Engineer: A phenylalanine sits amid hydrophobic and basic side chains at this site on a bacterial virulence protein, the target of an 89-residue minibinder.

Target: MKRSIITMSESGNIIMPDNVTDIWMSEQELGDLFGVIAPTFRASIRAIYKSGALKEYEVQKYIRLENGYHANVFSLTMIVALAFRINSFGAEQMRNAILKRMYLRKEKTTFFFSLGSNGTKASNYQA

Starting binder: DSDVEEFKKILRRFVDLRKKPKATPLVDKIFEVVFNEMPNRVSEKKLEKAIKEELKEAKDEESKKIYKELLKLFKKVAKRRRKAKKKNQ

Predicted structure:
């Protein structure tokens, strides 16, 4: 499976892939990004599903990683939900990066397609 | 409160995006997610007050309309959260 992840530079800047439809991140990768451990994410993920805000089949997959291990991976929509639930430096930086990306929407239409295309076809649209 | 100020910044950004002709349902989904998660950081009362303050300070009718829609969405999400909480008791 081709996938991209969000990372943080050594200077604390969020590095977000251009094609956000390919963003699927494991619990370990989320832990590295947000600076928290997996039990914190698991509790938050359960709470998000219980609230009805997101459906598991839309935002979570179980895949084989390149290292041969299997892991749950989570889409951008879940990553956004976690960013607004978790209180950490990485979460704050992620929230700021999301806001910046939304402001540039008309010049970056791929971002909005990617957020809406967890399992749906991407579409082009014009100004 | 820094969390309230962050929330107001998010509201202003969303209103600016919704005024543009190419807004998508995806932006609405992202904002519903934000409304679902912010009450874990700041009380629902403070968040609702923040939306009302931004509505009061809005200077154009299009912005006022969008803030009214956001207030309606916030209340809908809050009701869903209370139902989920009651179901788990």
């Amino acid at each position: 499976m081709k996938r991209s992840i969000i990372t943080m530079s050594e200077s604390g800047n969020i590095i977000m892939p251009d094609n956000v439809t390919d963003i699927w991140m494991s619990e370990q990768e989320l832990g590295d990004l947000f600076g928290v451990i997996a039990p914190t994410f698991r509790a938050s993920i359960r709470a998000i599903y219980k609230s009805g805000a997101l459906k598991e089949y839309e935002v979570q997959k179980y895949i084989r990683l390149e290292n041969g291990y299997h892991a749950n991976v989570f889409s951008l929509t879940m990553i956004v939900a976690l960013a607004f639930r978790i209180n950490s430096f990485g979460a704050e930086q992620m929230r700021n990066a999301i806001l910046k990306r939304m402001y540039l929407r008309k010049e970056k239409t791929t971002f909005f397609f990617s957020l809406g295309s967890n399992g749906t076809k991407a579409s082009n649209y014009q100004a | 409160d820094s969390d309230v100020e962050e929330f107001k910044k998010i509201l202003r950004r969303f209103v600016d995006l919704r005024k543009k002709p190419k807004a998508t349902p995806l932006v609405d989904k992202i904002f519903e997610v934000v409304f679902n998660e912010m009450p874990n950081r700041v009380s629902e009362k403070k968040l609702e007050k923040a939306i009302k303050e931004e509505l009061k300070e809005a200077k154009d009718e299009e912005s006022k309309k969008i803030y009214k829609e956001l207030l309606k969405l916030f209340k809908k999400v809050a009701k869903r959260r209370r139902k989920a909480k009651k179901k788990n008791q």

Analyst: Every structure and binding change here is computed, not measured.

Engineer: The first edit is E to L at position 6, in binder helix 1. The glutamate forms a salt bridge with target R95.

Analyst: Predicted affinity increases, making this the running best. Leucine still touches R95, and the binder shifts, bringing its M38 and R41 against target F84. Shedding the glutamate may allow a better fit.

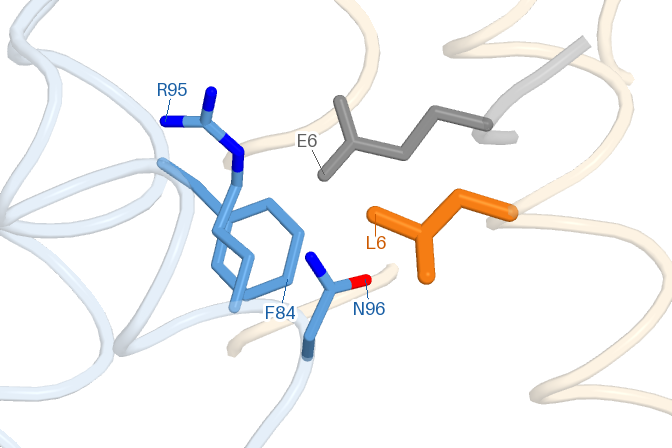
E to L at position 6 near target F84, R95 and N96, with the old side chain gray, the new orange and the target blue. The close-ups each come from a single predicted structure, whose polar contacts are dashed; the text goes by what most predictions agree on, which may be fewer bonds.

Engineer: What about T to I at position 24, a loop residue grazing target R105?

Analyst: It is predicted to be neutral, so threonine stays. Isoleucine rests against R105, apparently adding little.

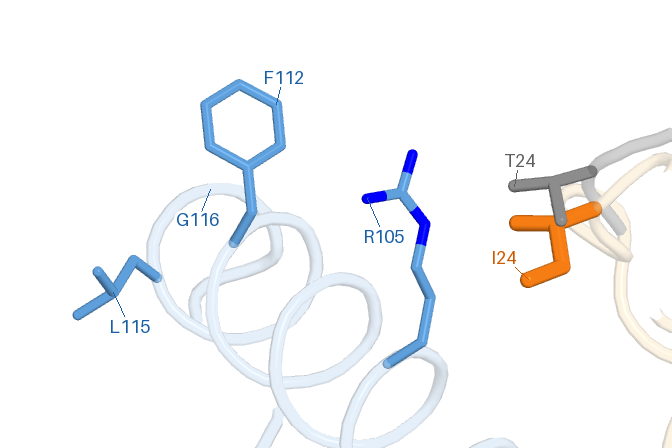
T to I at position 24, with target R105, F112 and L115.

Engineer: And P to G at position 21? This loop proline has no lasting target contact.

Analyst: A large predicted gain, and it carries forward. Glycine has no lasting contact either, though binder R41 gains a hydrogen bond to target N87. A freer loop might help the helices settle, but local contacts don't explain it.

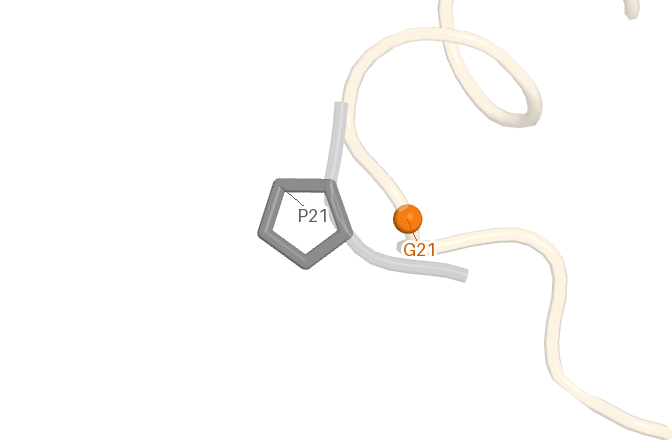
P to G at position 21, with no target residue close enough to draw.

Engineer: Next come L to D at position 6, I to L at position 10 and K to E at position 22. The old residues meet target R95, F84 and E107, respectively.

Analyst: Together they are predicted to impair binding. Aspartate moves to target K100, leucine makes only glancing contacts, and the salt bridge to E107 disappears. Lost packing or charge pairing could be responsible.

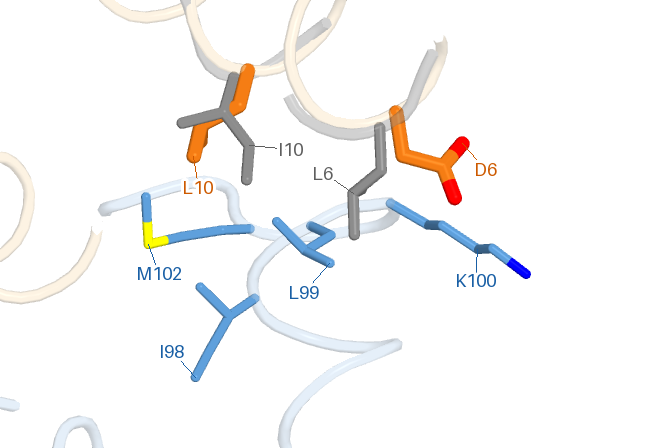
L to D at position 6 and I to L at position 10 near target I98, L99, K100 and M102, with the old binder overlaid on the new pose.

Engineer: Binder K9, in helix 1, lies against target L99. What does K to Y at position 9 do?

Analyst: Predicted affinity decreases sharply. Tyrosine touches the same leucine, so the contacts leave this unexplained.

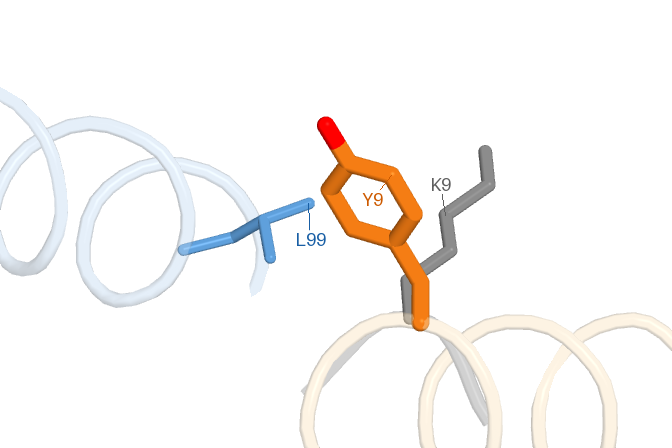
K to Y at position 9, beside target L99.

Engineer: Now S to K at position 2, with V to I at position 27 and F to I at position 31 in helix 2. Only the valine reaches the target, brushing M102.

Analyst: The set is predicted to improve binding and joins the running best. Lysine pairs with target E92, while binder I27 meets target L99 and M102, and I31 skims L99. Binder R13 gains hydrogen bonds to the target backbone at N96 and I98. Charge pairing and fuller hydrophobic packing may both contribute.

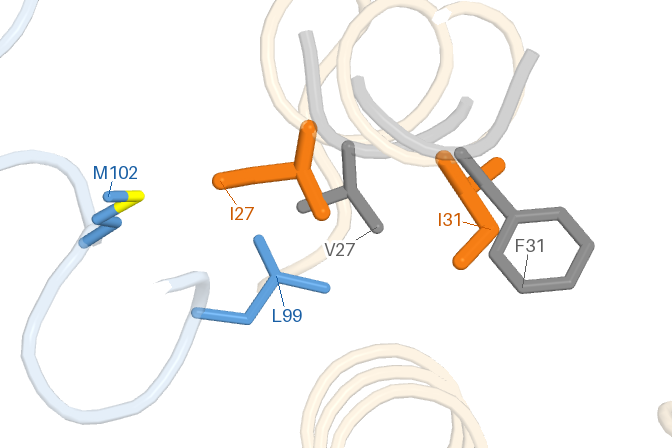
V to I at position 27 and F to I at position 31, with target L99 and M102.

Engineer: In helix 4, alanine sits against target S51. How does A to T at position 84 fare?

Analyst: It is predicted to be harmless, without benefit, so alanine stays. Threonine keeps that contact, while binder N88 loses its hydrogen bond to target K50.

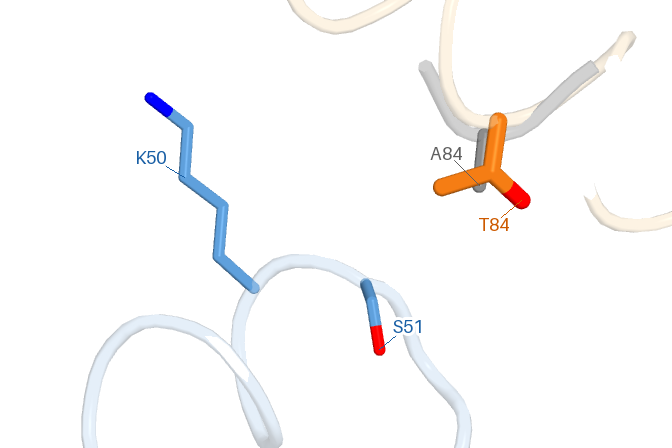
A to T at position 84, near target K50 and S51.

Engineer: What of E to W at position 37? This helix 2 glutamate touches target A81 and F84 and pairs with R85.

Analyst: A large predicted loss. The binder cannot be placed reliably, so new contacts are unknown. Tryptophan cannot form the salt bridge and is probably too bulky here.

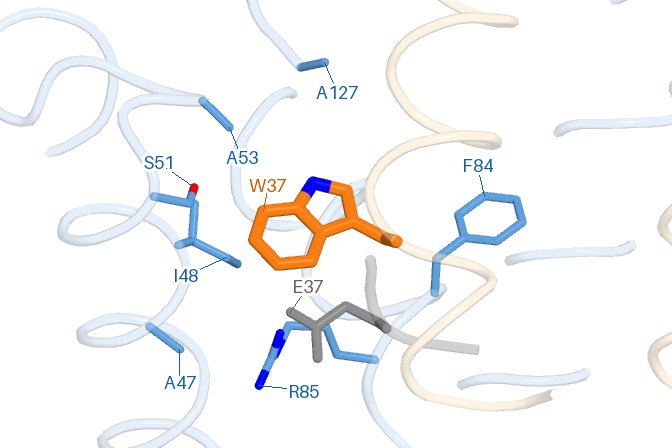
E to W at position 37, with target residues including I48, F84 and R85.

Engineer: Take I to V at position 27, I to N at position 30 and R to E at position 41. The isoleucines cover target L76, L99 and M102, and the arginine meets F84, N87 and R95.

Analyst: This design is predicted to be strongly deleterious, with no dependable bound arrangement. Polar asparagine in a hydrophobic patch and the charge reversal are both plausible causes.

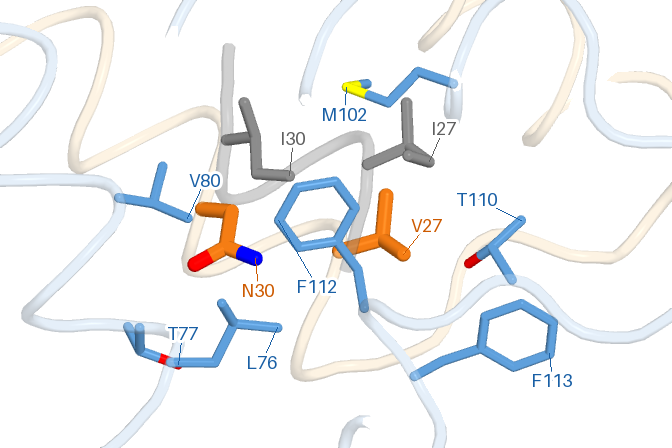
I to N at position 30 and I to V at position 27, near target L76, V80 and M102.

Engineer: And N to Q at position 36, where helix 2 touches target A53?

Analyst: Predicted affinity is essentially unchanged, and asparagine remains. The longer amide touches the same alanine, seemingly finding nothing more.

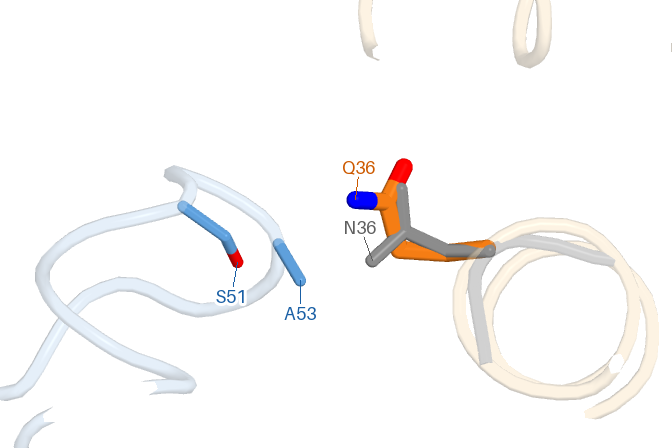
N to Q at position 36, beside target S51 and A53.

Engineer: Consider K to N at position 2, I to L at position 27 and V to E at position 33. Lysine pairs with target E92, isoleucine meets L99 and M102, and valine nestles among L54, V80 and A81.

Analyst: They are predicted to be very harmful, and the binder's placement becomes uncertain. Burying a charge among valine's nonpolar neighbours is a likely cause, though no design isolates it.

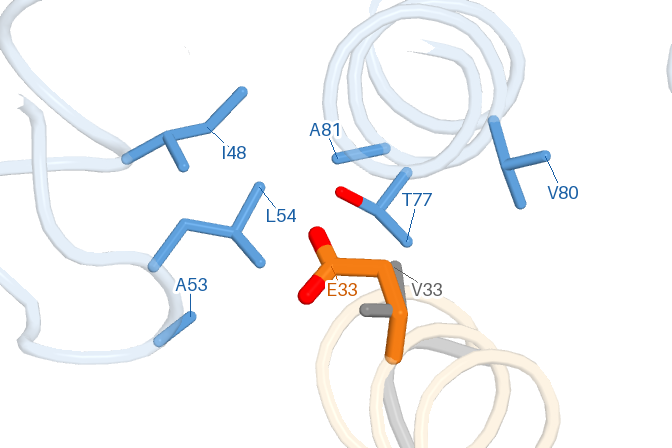
V to E at position 33, overlaid on the earlier pose near target L54, V80 and A81.

Engineer: How about K to S at position 2, R to E at position 13 and N to K at position 88? The old residues bond to target E92, the N96 and I98 backbone, and the K50 backbone, respectively.

Analyst: Predicted affinity decreases. All those bonds vanish, and the new lysine sits near positively charged target K50. Any of these changes could contribute.

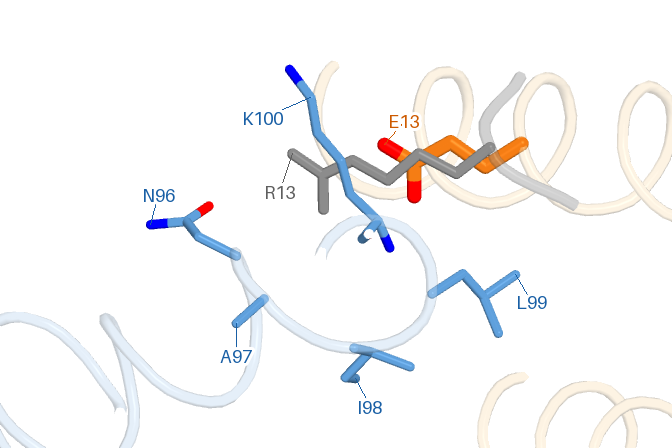
R to E at position 13, with target N96 through K100.

Engineer: Binder I31 only skims target L99. What follows from I to Y at position 31?

Analyst: A predicted loss. Tyrosine finds no stable contact, and binder R13 trades its backbone bonds at target N96 and I98 for one at L99. An aromatic ring may disturb how the helices sit.

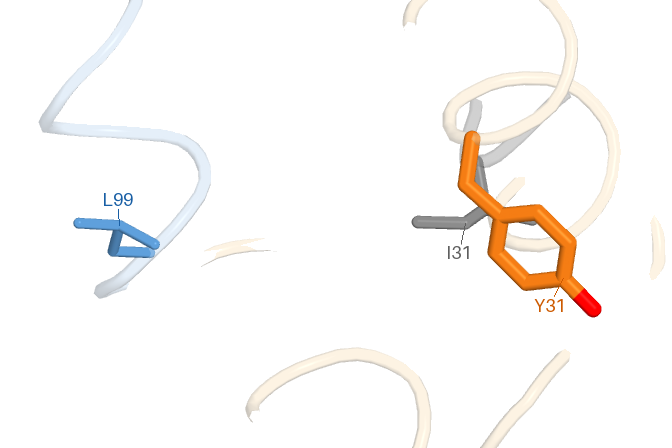
I to Y at position 31, near target L99.

Engineer: And R to G at position 41 alone? This helix 2 arginine lies against target F84 and R95 and hydrogen-bonds to N87.

Analyst: It is predicted to impair binding severely. Glycine keeps none of those contacts, and the binder shifts. Arginine's reach apparently outweighs repulsion from R95, and glycine may also loosen the helix.

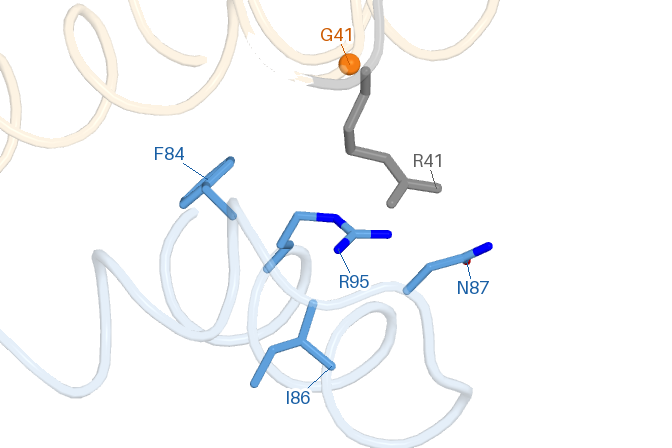
R to G at position 41, with target F84, I86, N87 and R95.

Engineer: What about R to M at position 13? Besides bonding to the target backbone, arginine touches L99 and K100.

Analyst: That is predicted to be harmful. Methionine contacts target L99, M102 and Y103, but its side chain cannot donate hydrogen bonds, and packing probably fails to replace them.

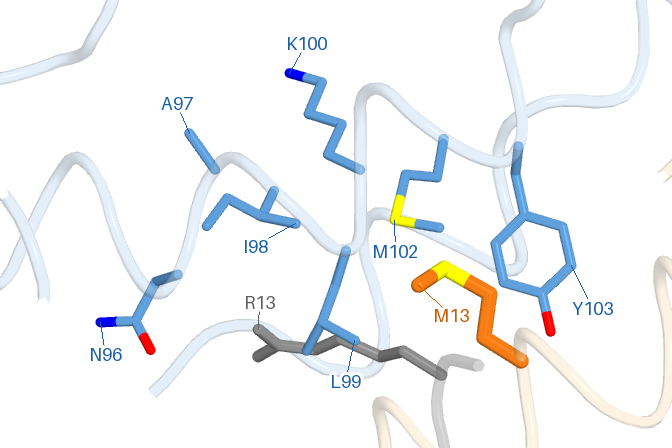
R to M at position 13, near target N96, I98, L99, M102 and Y103.

Engineer: And L to A at position 6, where leucine rests on target R95?

Analyst: It is predicted to be neutral, so leucine stays. Alanine grazes target N96, while binder D3 pairs with R95, perhaps compensating. Avoiding an acid at position 6 seems more important than size.

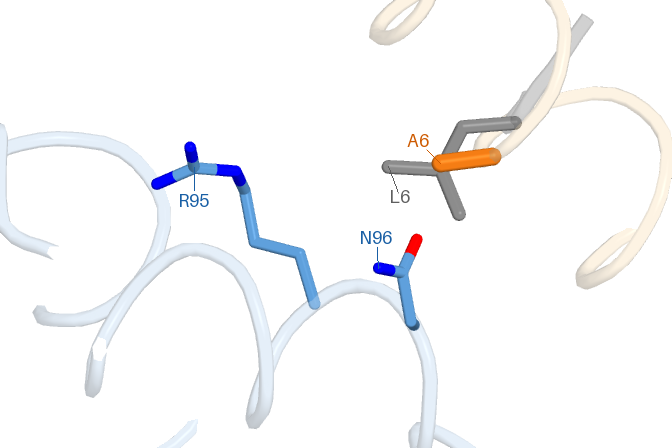
L to A at position 6, beside target R95 and N96.

Engineer: Which design comes out best overall?

Analyst: It combines S to K at position 2, E to L at position 6, P to G at position 21, V to I at position 27 and F to I at position 31, for a large predicted gain over the start.

Its sequence: DKDVELFKKILRRFVDLRKKGKATPLIDKIIEVVFNEMPNRVSEKKLEKAIKEELKEAKDEESKKIYKELLKLFKKVAKRRRKAKKKNQ

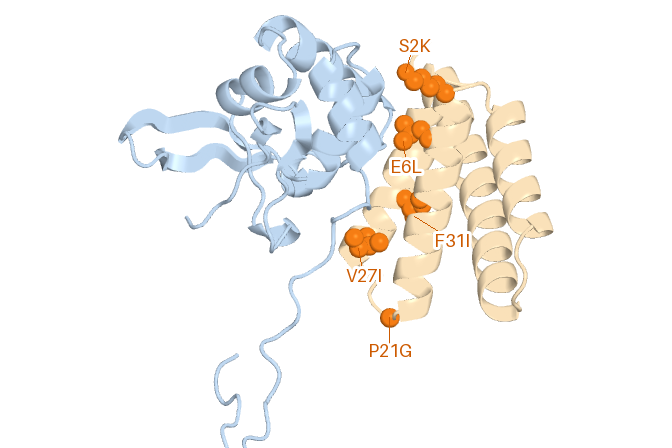
The final complex, with the target pale blue, the binder pale orange and side chains differing from the start as orange spheres.

Engineer: So what does this target want?

Analyst: The predictions favor binder E37 and R41 around target F84, one pairing with R85 and the other bonding to N87, plus binder R13 donating hydrogen bonds to the target backbone. They favor aliphatic side chains at binder positions 27, 30 and 33, over target L54, L76, V80, L99 and M102, and lysine at position 2 facing target E92, although that evidence comes from combined edits. Glycine suits loop position 21, and leucine or alanine suits position 6. They disfavor an acid at 6, tyrosine at 9 or 31, tryptophan at 37 and, more tentatively, polar or charged groups in the hydrophobic patch.